A leucine flanked by charged residues sits in a loop of the target, the ribonuclease P protein component from Microbacteriaceae. It offers the binder, an antibody Fv, both a hydrophobic side chain and a backbone available for hydrogen bonds. All structures and binding outcomes here are computed predictions, not measurements.

Target: MLAKANRLVRADDYRRLVRRGHRVATPHAVVYIAHSDDLRSPRFGFIVAKTVGIAADRNLVRRRLKALSFMAMSGVPAGTEIVIRALPGSAQAGWDILRSEIWDVLSGGVTRK

Starting Fv: VH: QVQLVQSGAEVKKPGSSVKVSCKASGYTFTDRANHWVRQAPGQGLEWIGYIVPDTQETEYNQKFKDKATITADESTNTAYMELSSLRSEDTAVYYCARLSRKSDYWGQGTLVTVSS VL: DIQMTQSPSTLSASVGDRVTITCSASSSNSLIHWYQQKPGKAPKLLIYTASNLRSGVPARFSGSGSGTEFTLTISSLQPDDFATYYCHQILSIPYTFGQGTKVEVK

Structure prediction before any mutation:
């Protein structure tokens, strides 16, 4: 489970990442990446809006994205901040598709900057 | 102007403990990681861990998990590191630091000497 | 834990020399920092994220590398550059330092 210390919780942080972060879109998610000037363990935020589906669908997607972020964390450098916005269709995509999309972005986008 | 001012040198006997302080000014202390790094005489740098004061989030190098305890007091903008069960190999300069992606700020260092 | 191994441990050089220091990571790491430290002083950041020069650091310093192998180069050594240099990996906890490379006068 993704620890509290590895979560973005402040609305200002979400706004900053969505507005100014490096944006990478996949078929089922949009990933926003920024590098904080503070060297601390990585932090993740999640946006799973009603356009994704009913509450059960949104909870499923949120759990999957948190699990994927936890698994990817050792490959994400200190100071990295990431917001993952789920897109319509993400609840139906399945674990392997979401995993492939998120890991490709995190391995490519994070390590390059 | 960012400053980190550490407490003065300590001479301690084996088996005792010591608490080193690091008072921060010139930046927002509460939402920035405060790191601790040690350097034994004639040796390299070793990363100990950090605290983020507002969340009390700590991360430790496993090597120091049972030796060091890092805390922070938001009301005084001061971080602390306590070293327990001191041994002679704990003799080192201990730095606090604000480590950033593009910049760094270090305290002046605190020499802790452990001798009989 | 990611181990950072620097080479050489000590390097004797003269003013004007080209100096190269290497840092090898035990696993793939694309994000390291380089620090300079003079006796009795705290370390000072020179290079961030392998190849980016910190503001105010002289252009004779450069960093390169990716994966497991990284280098710090001083193109023409100056008197102010006699110091100990450390690499520092910022990929995963613990954020380990290399053991250091002392650059001393020949």
């Amino acid at each position: 489970m993704l620890a509290k210390a590895n979560r973005l919780v402040r609305a200002d942080d979400y706004r900053r990442l969505v507005r100014r972060g490096h944006r990478v879109a996949t078929p089922h998610a949009v990933v926003y990446i920024a590098h904080s000037d503070d060297l601390r363990s990585p932090r993740f935020g999640f946006i799973v809006a009603k356009t994704v589906g009913i509450a059960a669908d949104r909870n499923l997607v949120r759990r999957r994205l948190k699990a994927l972020s936890f698994m990817a964390m050792s490959g994400v450098p200190a100071g990295t901040e990431i917001v993952i916005r789920a897109l319509p269709g993400s609840a139906q995509a399945g674990w392997d598709i979401l995993r492939s999309e998120i890991w490709d972005v995190l391995s490519g986008g994070v390590t390059r900057k | 102007q960012v400053q980190l001012v550490q407490s003065g040198a300590e001479v301690k006997k084996p088996g005792s403990s010591v608490k080193v302080s690091c008072k921060a000014s010139g930046y927002t202390f509460t939402d920035r990681a405060n790191h601790w790094v040690r350097q034994a005489p004639g040796q390299g740098l070793e990363w100990i861990g950090y605290i983020v004061p507002d969340t009390q989030e700590t991360e430790y190098n496993q090597k120091f998990k049972d030796k060091a305890t890092i805390t922070a007091d938001e009301s005084t903008n001061t971080a602390y590191m306590e070293l327990s069960s001191l041994r002679s190999e704990d003799t080192a300069v201990y730095y606090c630091a604000r480590l950033s992606r593009k910049s760094d700020y270090w305290g002046q260092g605190t020499l802790v000497t452990v001798s009989s | 834990d990611i181990q950072m191994t620097q080479s050489p441990s000590t390097l004797s050089a003269s003013v004007g020399d080209r100096v190269t220091i290497t840092c090898s990571a035990s696993s793939s790491n694309s994000l390291i920092h380089w620090y300079q430290q003079k006796p009795g002083k705290a370390p000072k950041l020179l290079i961030y994220t392998a190849s980016n020069l910190r503001s105010g650091v002289p252009a004779r310093f450069s960093g390169s590398g990716s994966g497991t192998e990284f280098t710090l180069t001083i193109s023409s050594l100056q008197p102010d550059d006699f110091a100990t240099y450390y690499c520092h990996q910022i990929l995963s906890i613990p954020y380990t330092f290399g053991q250091g490379t002392k650059v001393e006068v020949k």

Binder residues carry H: or L: for the heavy or light chain, target residues have no prefix, and numbering is sequential along each chain. Initially, the heavy chain grips the loop around Leu39, from Asp37 to Ser41, while the light chain covers Leu39, Gly75, Pro77 and Ala78. Each step modifies the best design so far, called the template.

## Step 1: Two light-chain aspartates

L:Ser30 to Asp changes a residue without lasting contacts, and L:Tyr95 to Asp removes a ring resting on Ala78. When both enter the template, predicted binding declines sharply. No reliable complex emerges, so contacts cannot explain the loss, though charge may suit the nonpolar Ala78 poorly.

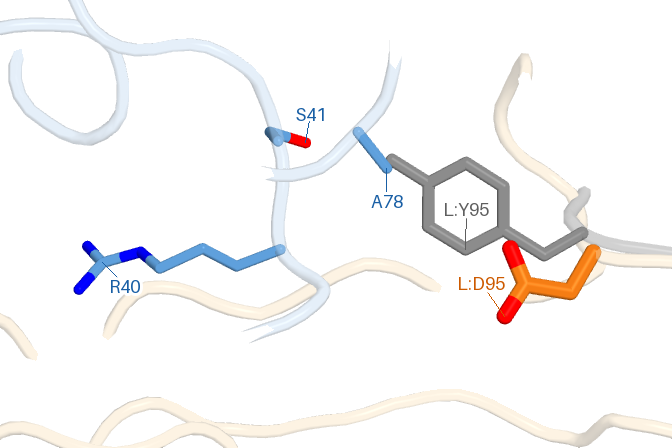
L:Tyr95 to Asp, with the old side chain gray, the new one orange, and target Arg40, Ser41 and Ala78 blue. Throughout, dashed lines are the polar contacts of just the one model drawn; a bond that most other predictions lack is treated as absent in the text.

## Step 2: Two tyrosines

H:Tyr50 to Arg replaces a ring that lies against Arg40 and hydrogen-bonds to Ser41, while L:Tyr95 to Pro replaces the ring on Ala78. Against the template, the pair likely loses heavily on binding. No dependable arrangement is found, perhaps because two aromatic surfaces disappear together.

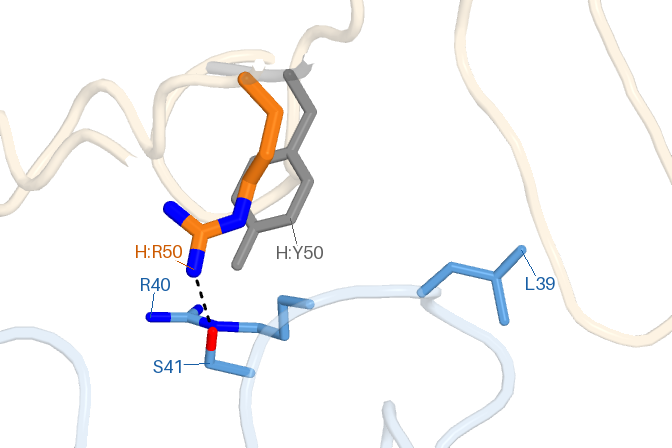
H:Tyr50 to Arg beside target Leu39, Arg40 and Ser41.

## Step 3: H:55 and L:91

H:Thr55 to Asp alters a position with no steady partner, and L:Leu91 to Thr shortens a side chain touching Gly75 and Pro77. With both present, the binder's hold is predicted to tighten, and this becomes the template. L:Thr91 keeps only Gly75, H:Asp55 finds no stable contact, and H:Asp31 loses its salt bridge to Arg10. These contacts do not explain the gain.

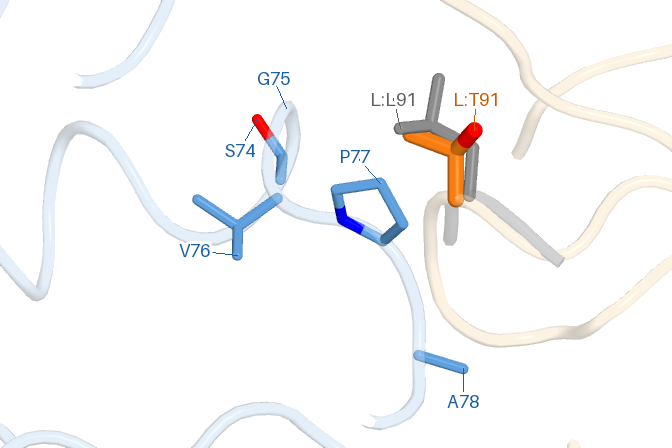
L:Leu91 to Thr beside target Gly75 and Pro77.

## Step 4: Within CDR-H2

H:Val52 to Phe enlarges a residue against Arg40, and H:Glu57 to Asp shortens one against Ala5. The modelled interface is far worse than the template's. H:Phe52 still meets Arg40 and H:Asp57 forms a salt bridge with it, but H:Ser100 loses a hydrogen bond to Asp37. The larger ring may shift the target loop.

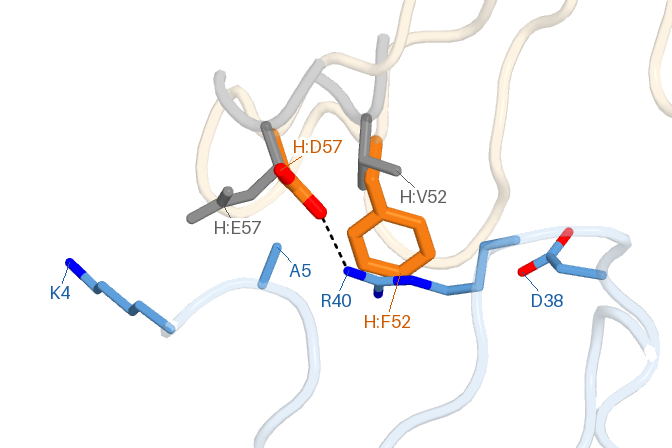
H:Val52 to Phe and H:Glu57 to Asp near target Ala5 and Arg40.

## Step 5: H:33 and L:91

H:Ala33 to His enlarges a residue whose backbone bonds to Asp38, and L:Thr91 to Met lengthens the contact with Gly75. When these are introduced, predicted binding falls steeply. The binder cannot be placed with confidence, so crowding near Asp38 is only a guess.

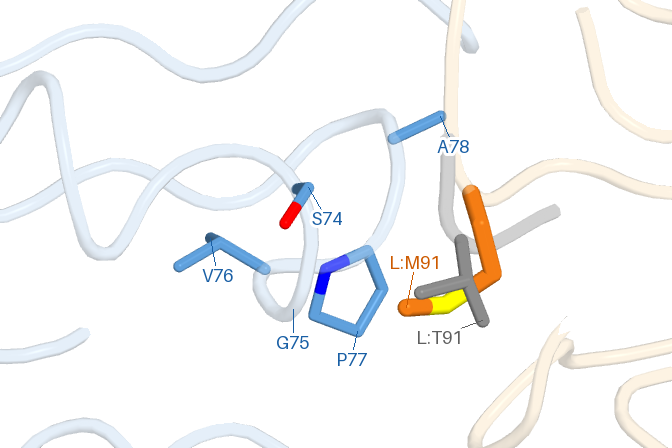
L:Thr91 to Met along target Ser74 through Ala78.

## Step 6: H:101 and L:29

H:Arg101 to Lys changes a residue lying against target His35 and Asp37. L:Asn29 to Val changes one grazing Gly75, Ser107 and Thr111. Against the template, this likely loses by a wide margin. Lysine keeps the backbone bond to Asp37 but misses His35, and valine finds no partner. Arginine's flat guanidinium group may supply packing that charge alone cannot.

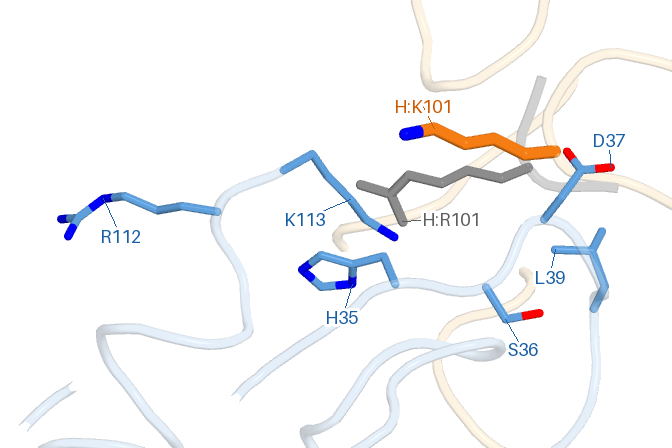
H:Arg101 to Lys near target His35 and Asp37.

## Step 7: L:31 and L:95

L:Leu31 to Asn puts a polar group where leucine touches Pro77 and Thr111, and L:Tyr95 to Trp enlarges the ring on Ala78. With both, the hold is expected to loosen. Tryptophan additionally reaches Leu39, Arg40 and Ser41, but asparagine only brushes Pro77, and L:Thr91 leaves Gly75. The lost packing may outweigh the new.

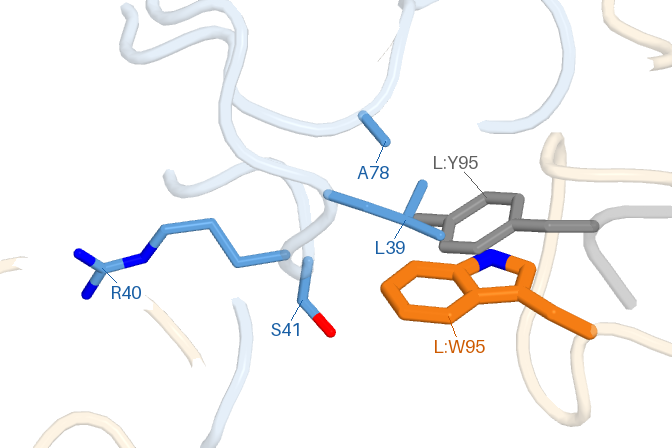
L:Tyr95 to Trp among target Leu39, Arg40, Ser41 and Ala78.

## Step 8: H:57 and L:93

H:Glu57 to Thr removes a charge beside Ala5, and L:Ile93 to Leu reshapes a residue skimming Ser41. The predicted interface is better, and both replacements join the template. Each keeps its predecessor's contact, while H:His35 takes over packing against Leu39 from H:Leu99. The loop may settle more comfortably, but the cause is unclear.

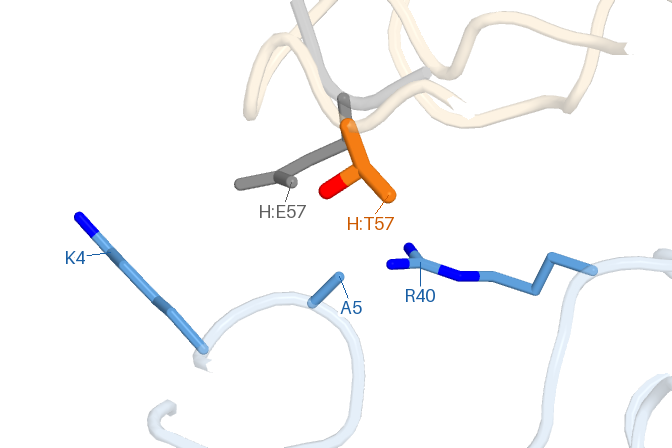
H:Glu57 to Thr near target Lys4, Ala5 and Arg40.

## Step 9: H:57 and L:90

H:Thr57 to Tyr adds a ring by Ala5. L:Ile90 to Lys charges a residue that touches Leu39 and pairs backbones with Ala78. When both enter the template, computed binding drops greatly. These contacts persist, although L:Ser92 leaves Ser74. Placing a charge against Leu39 is plausibly costly, and the tyrosine may contribute.

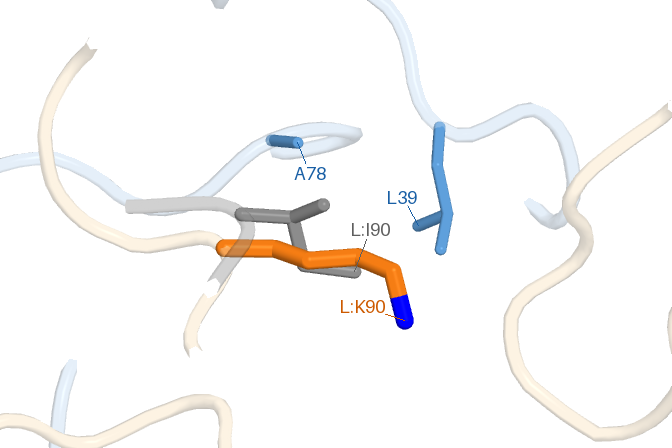
L:Ile90 to Lys beside target Leu39 and Ala78.

## Step 10: H:57 and H:99

H:Thr57 to Tyr, at the Ala5 contact, now accompanies H:Leu99 to Ile, where the backbone bonds to Leu39. Against the template, the pair likely loses badly. No trustworthy complex is available to inspect. Tyrosine has now featured in two large losses, which casts suspicion on it without isolating it.

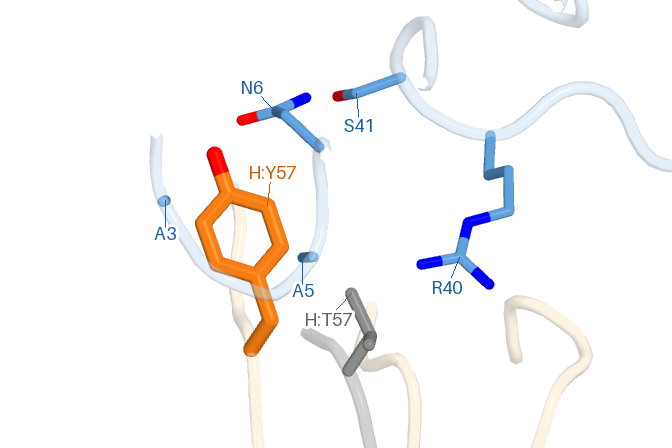
H:Thr57 to Tyr near target Ala5, Asn6 and Arg40.

## Step 11: H:35 and L:31

H:His35 to Val removes a ring that touches Leu39 and hydrogen-bonds to its backbone, and L:Leu31 to Ile reshapes the contact with Pro77. With both present, the predicted hold loosens. Isoleucine retains Pro77, whereas valine loses touch with the target. The missing hydrogen bond is the likelier cause.

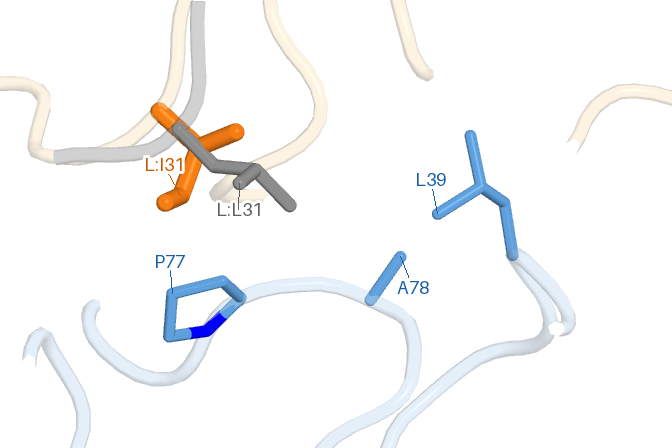
L:Leu31 to Ile near target Leu39, Pro77 and Ala78.

## Step 12: H:33 and L:90

H:Ala33 to Ser adds a hydroxyl where the backbone bonds to Asp38, and L:Ile90 to Leu moves a branch in the residue meeting Leu39 and Ala78. The modelled interface improves, making this the template. The old contacts at both positions survive, serine adds a second hydrogen bond to Asp38, and L:Leu31 and L:Thr91 gain Ala78 and Pro77, respectively. The extra bond, closer packing or both could be responsible.

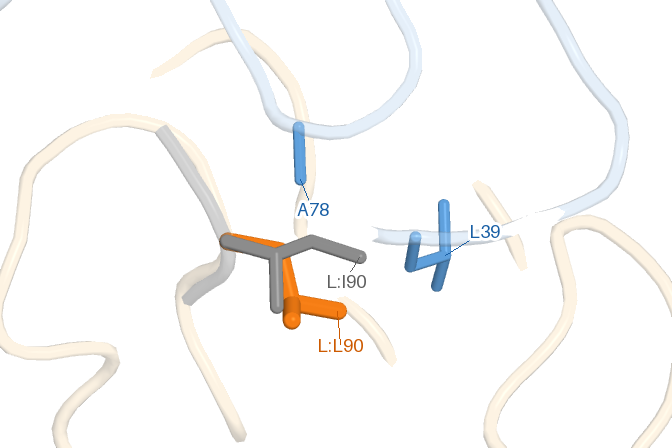
L:Ile90 to Leu beside target Leu39 and Ala78.

## Step 13: Two leucines

L:Leu31 to Met changes the cover over Pro77 and Ala78, and L:Leu90 to Ser shrinks the side chain against Leu39. When they are introduced, predicted binding declines. Methionine touches only Pro77, while serine keeps the backbone bond to Ala78 but no longer reaches Leu39. Reduced hydrophobic burial probably accounts for the loss.

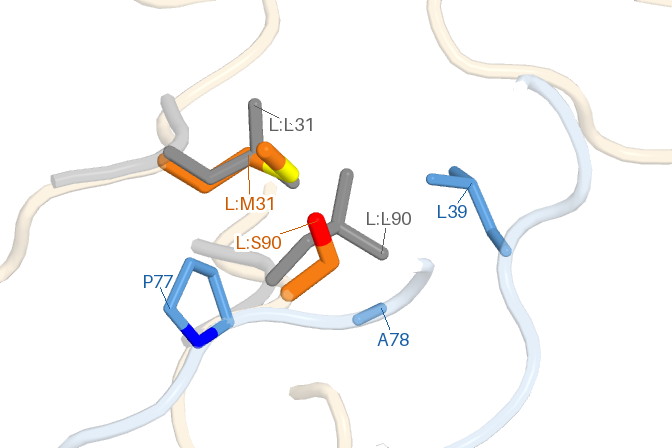
L:Leu31 to Met and L:Leu90 to Ser around target Leu39, Pro77 and Ala78.

## Step 14: An acid and a ring

H:Ser33 to Glu replaces a hydrogen-bond partner of Asp38, and L:Thr91 to Tyr adds bulk at Gly75 and Pro77. Against the template, this likely loses heavily. Both new residues bond to target backbone, but glutamate sits close to the like-charged Asp38, and H:His35 loses its bond to Leu39. Repulsion and a displaced loop are plausible causes.

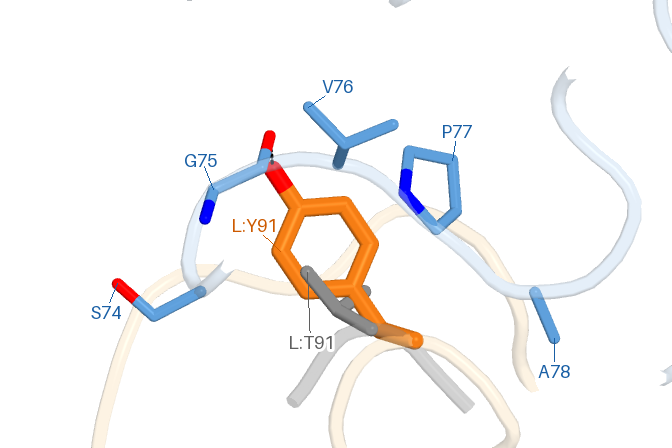
L:Thr91 to Tyr beside target Gly75 and Pro77.

## Step 15: H:50 and L:31

H:Tyr50 to Phe deletes the hydroxyl bonded to Ser41, alongside L:Leu31 to Met at Pro77 and Ala78. With both, the hold is predicted to stay about level, and the template is retained. Phenylalanine rests against Arg40 and Ser41, suggesting that the ring matters more than its hydroxyl. Methionine keeps Pro77 and appears tolerated, which points toward L:Ser90 as the liability in step 13.

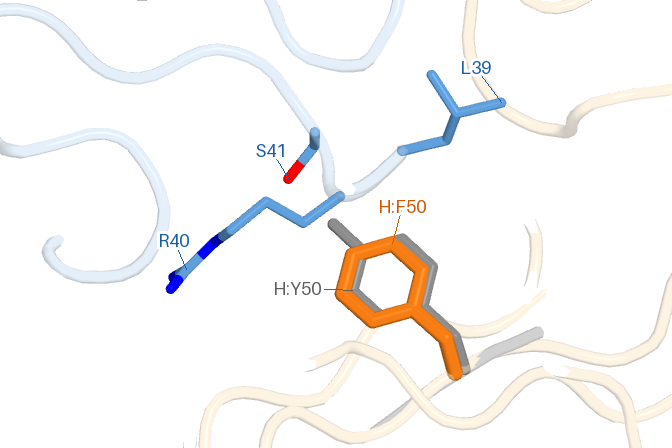
H:Tyr50 to Phe beside target Arg40 and Ser41.

## Step 16: Both third CDRs

H:Arg101 to Asn shortens the residue against His35 and Asp37, and L:Tyr95 to Thr removes the ring on Ala78. The computed interface is far worse than the template's. Asparagine gains bonds to Ser36 and Arg112 but leaves His35, threonine shifts to Leu39, and L:Leu90 loses its backbone bond to Ala78. The new bonds apparently cannot compensate.

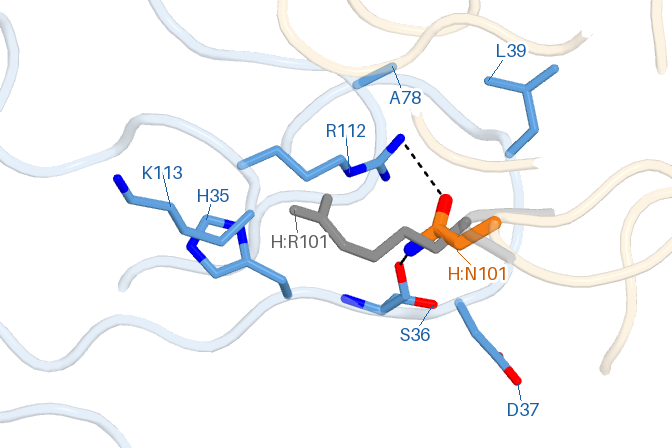
H:Arg101 to Asn near target His35, Ser36, Asp37 and Arg112.

## Step 17: L:31 and L:49

L:Leu31 to Phe puts a ring by Pro77 and Ala78, and L:Thr49 to Leu changes a residue just reaching Lys113. When both are introduced, predicted binding holds roughly steady, so the template stays. Phenylalanine keeps Pro77 and trades Ala78 for Leu39, perhaps an even exchange, while L:Leu49 makes no lasting contact.

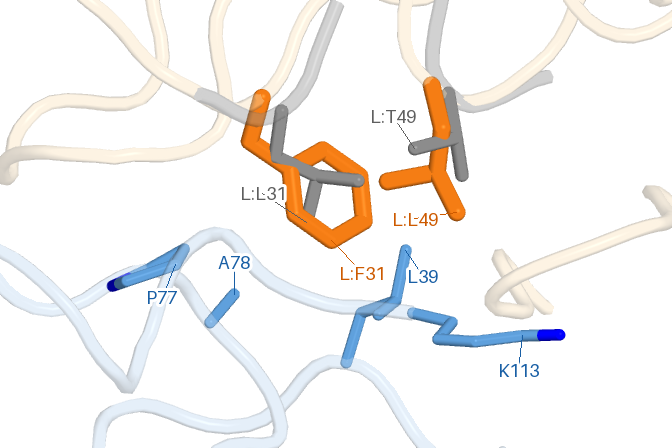
L:Leu31 to Phe and L:Thr49 to Leu with target Leu39, Pro77, Ala78 and Lys113.

## The resulting design

The best design is the template from step 12: VH: QVQLVQSGAEVKKPGSSVKVSCKASGYTFTDRSNHWVRQAPGQGLEWIGYIVPDDQTTEYNQKFKDKATITADESTNTAYMELSSLRSEDTAVYYCARLSRKSDYWGQGTLVTVSS VL: DIQMTQSPSTLSASVGDRVTITCSASSSNSLIHWYQQKPGKAPKLLIYTASNLRSGVPARFSGSGSGTEFTLTISSLQPDDFATYYCHQLTSLPYTFGQGTKVEVK

It carries H:Ala33 to Ser, H:Thr55 to Asp, H:Glu57 to Thr, L:Ile90 to Leu, L:Leu91 to Thr and L:Ile93 to Leu. Its predicted binding is far better than at the start, and in its confidently modelled interface H:Asp55 forms a salt bridge with Arg40.

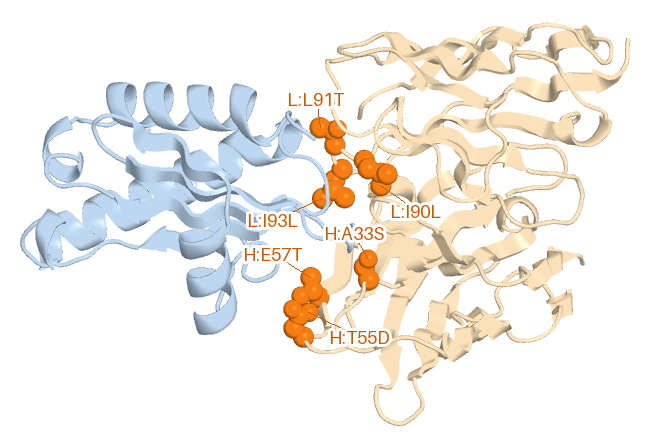
The whole final complex, target pale blue and binder pale orange, with side chains that differ from the start as orange spheres.

Because the replacements come in pairs, preferences at single positions remain inferences. Along Asp37 to Ser41, the predictions favor a small hydrogen-bond donor at H:33, histidine at H:35, an aromatic ring at H:50 and arginine at H:101. H:Arg32 and H:Arg98 complement the charge of Asp37, and H:Leu99 pairs backbones with Leu39.

Over Leu39, Pro77 and Ala78, they favor leucine at L:90, tyrosine at L:95 and a hydrophobic residue at L:31, where several shapes seem acceptable. Compact threonines suit H:57 and L:91. They disfavor bulk or negative charge beside Asp38, a polar or charged side chain at L:90, and loss of the ring at L:95.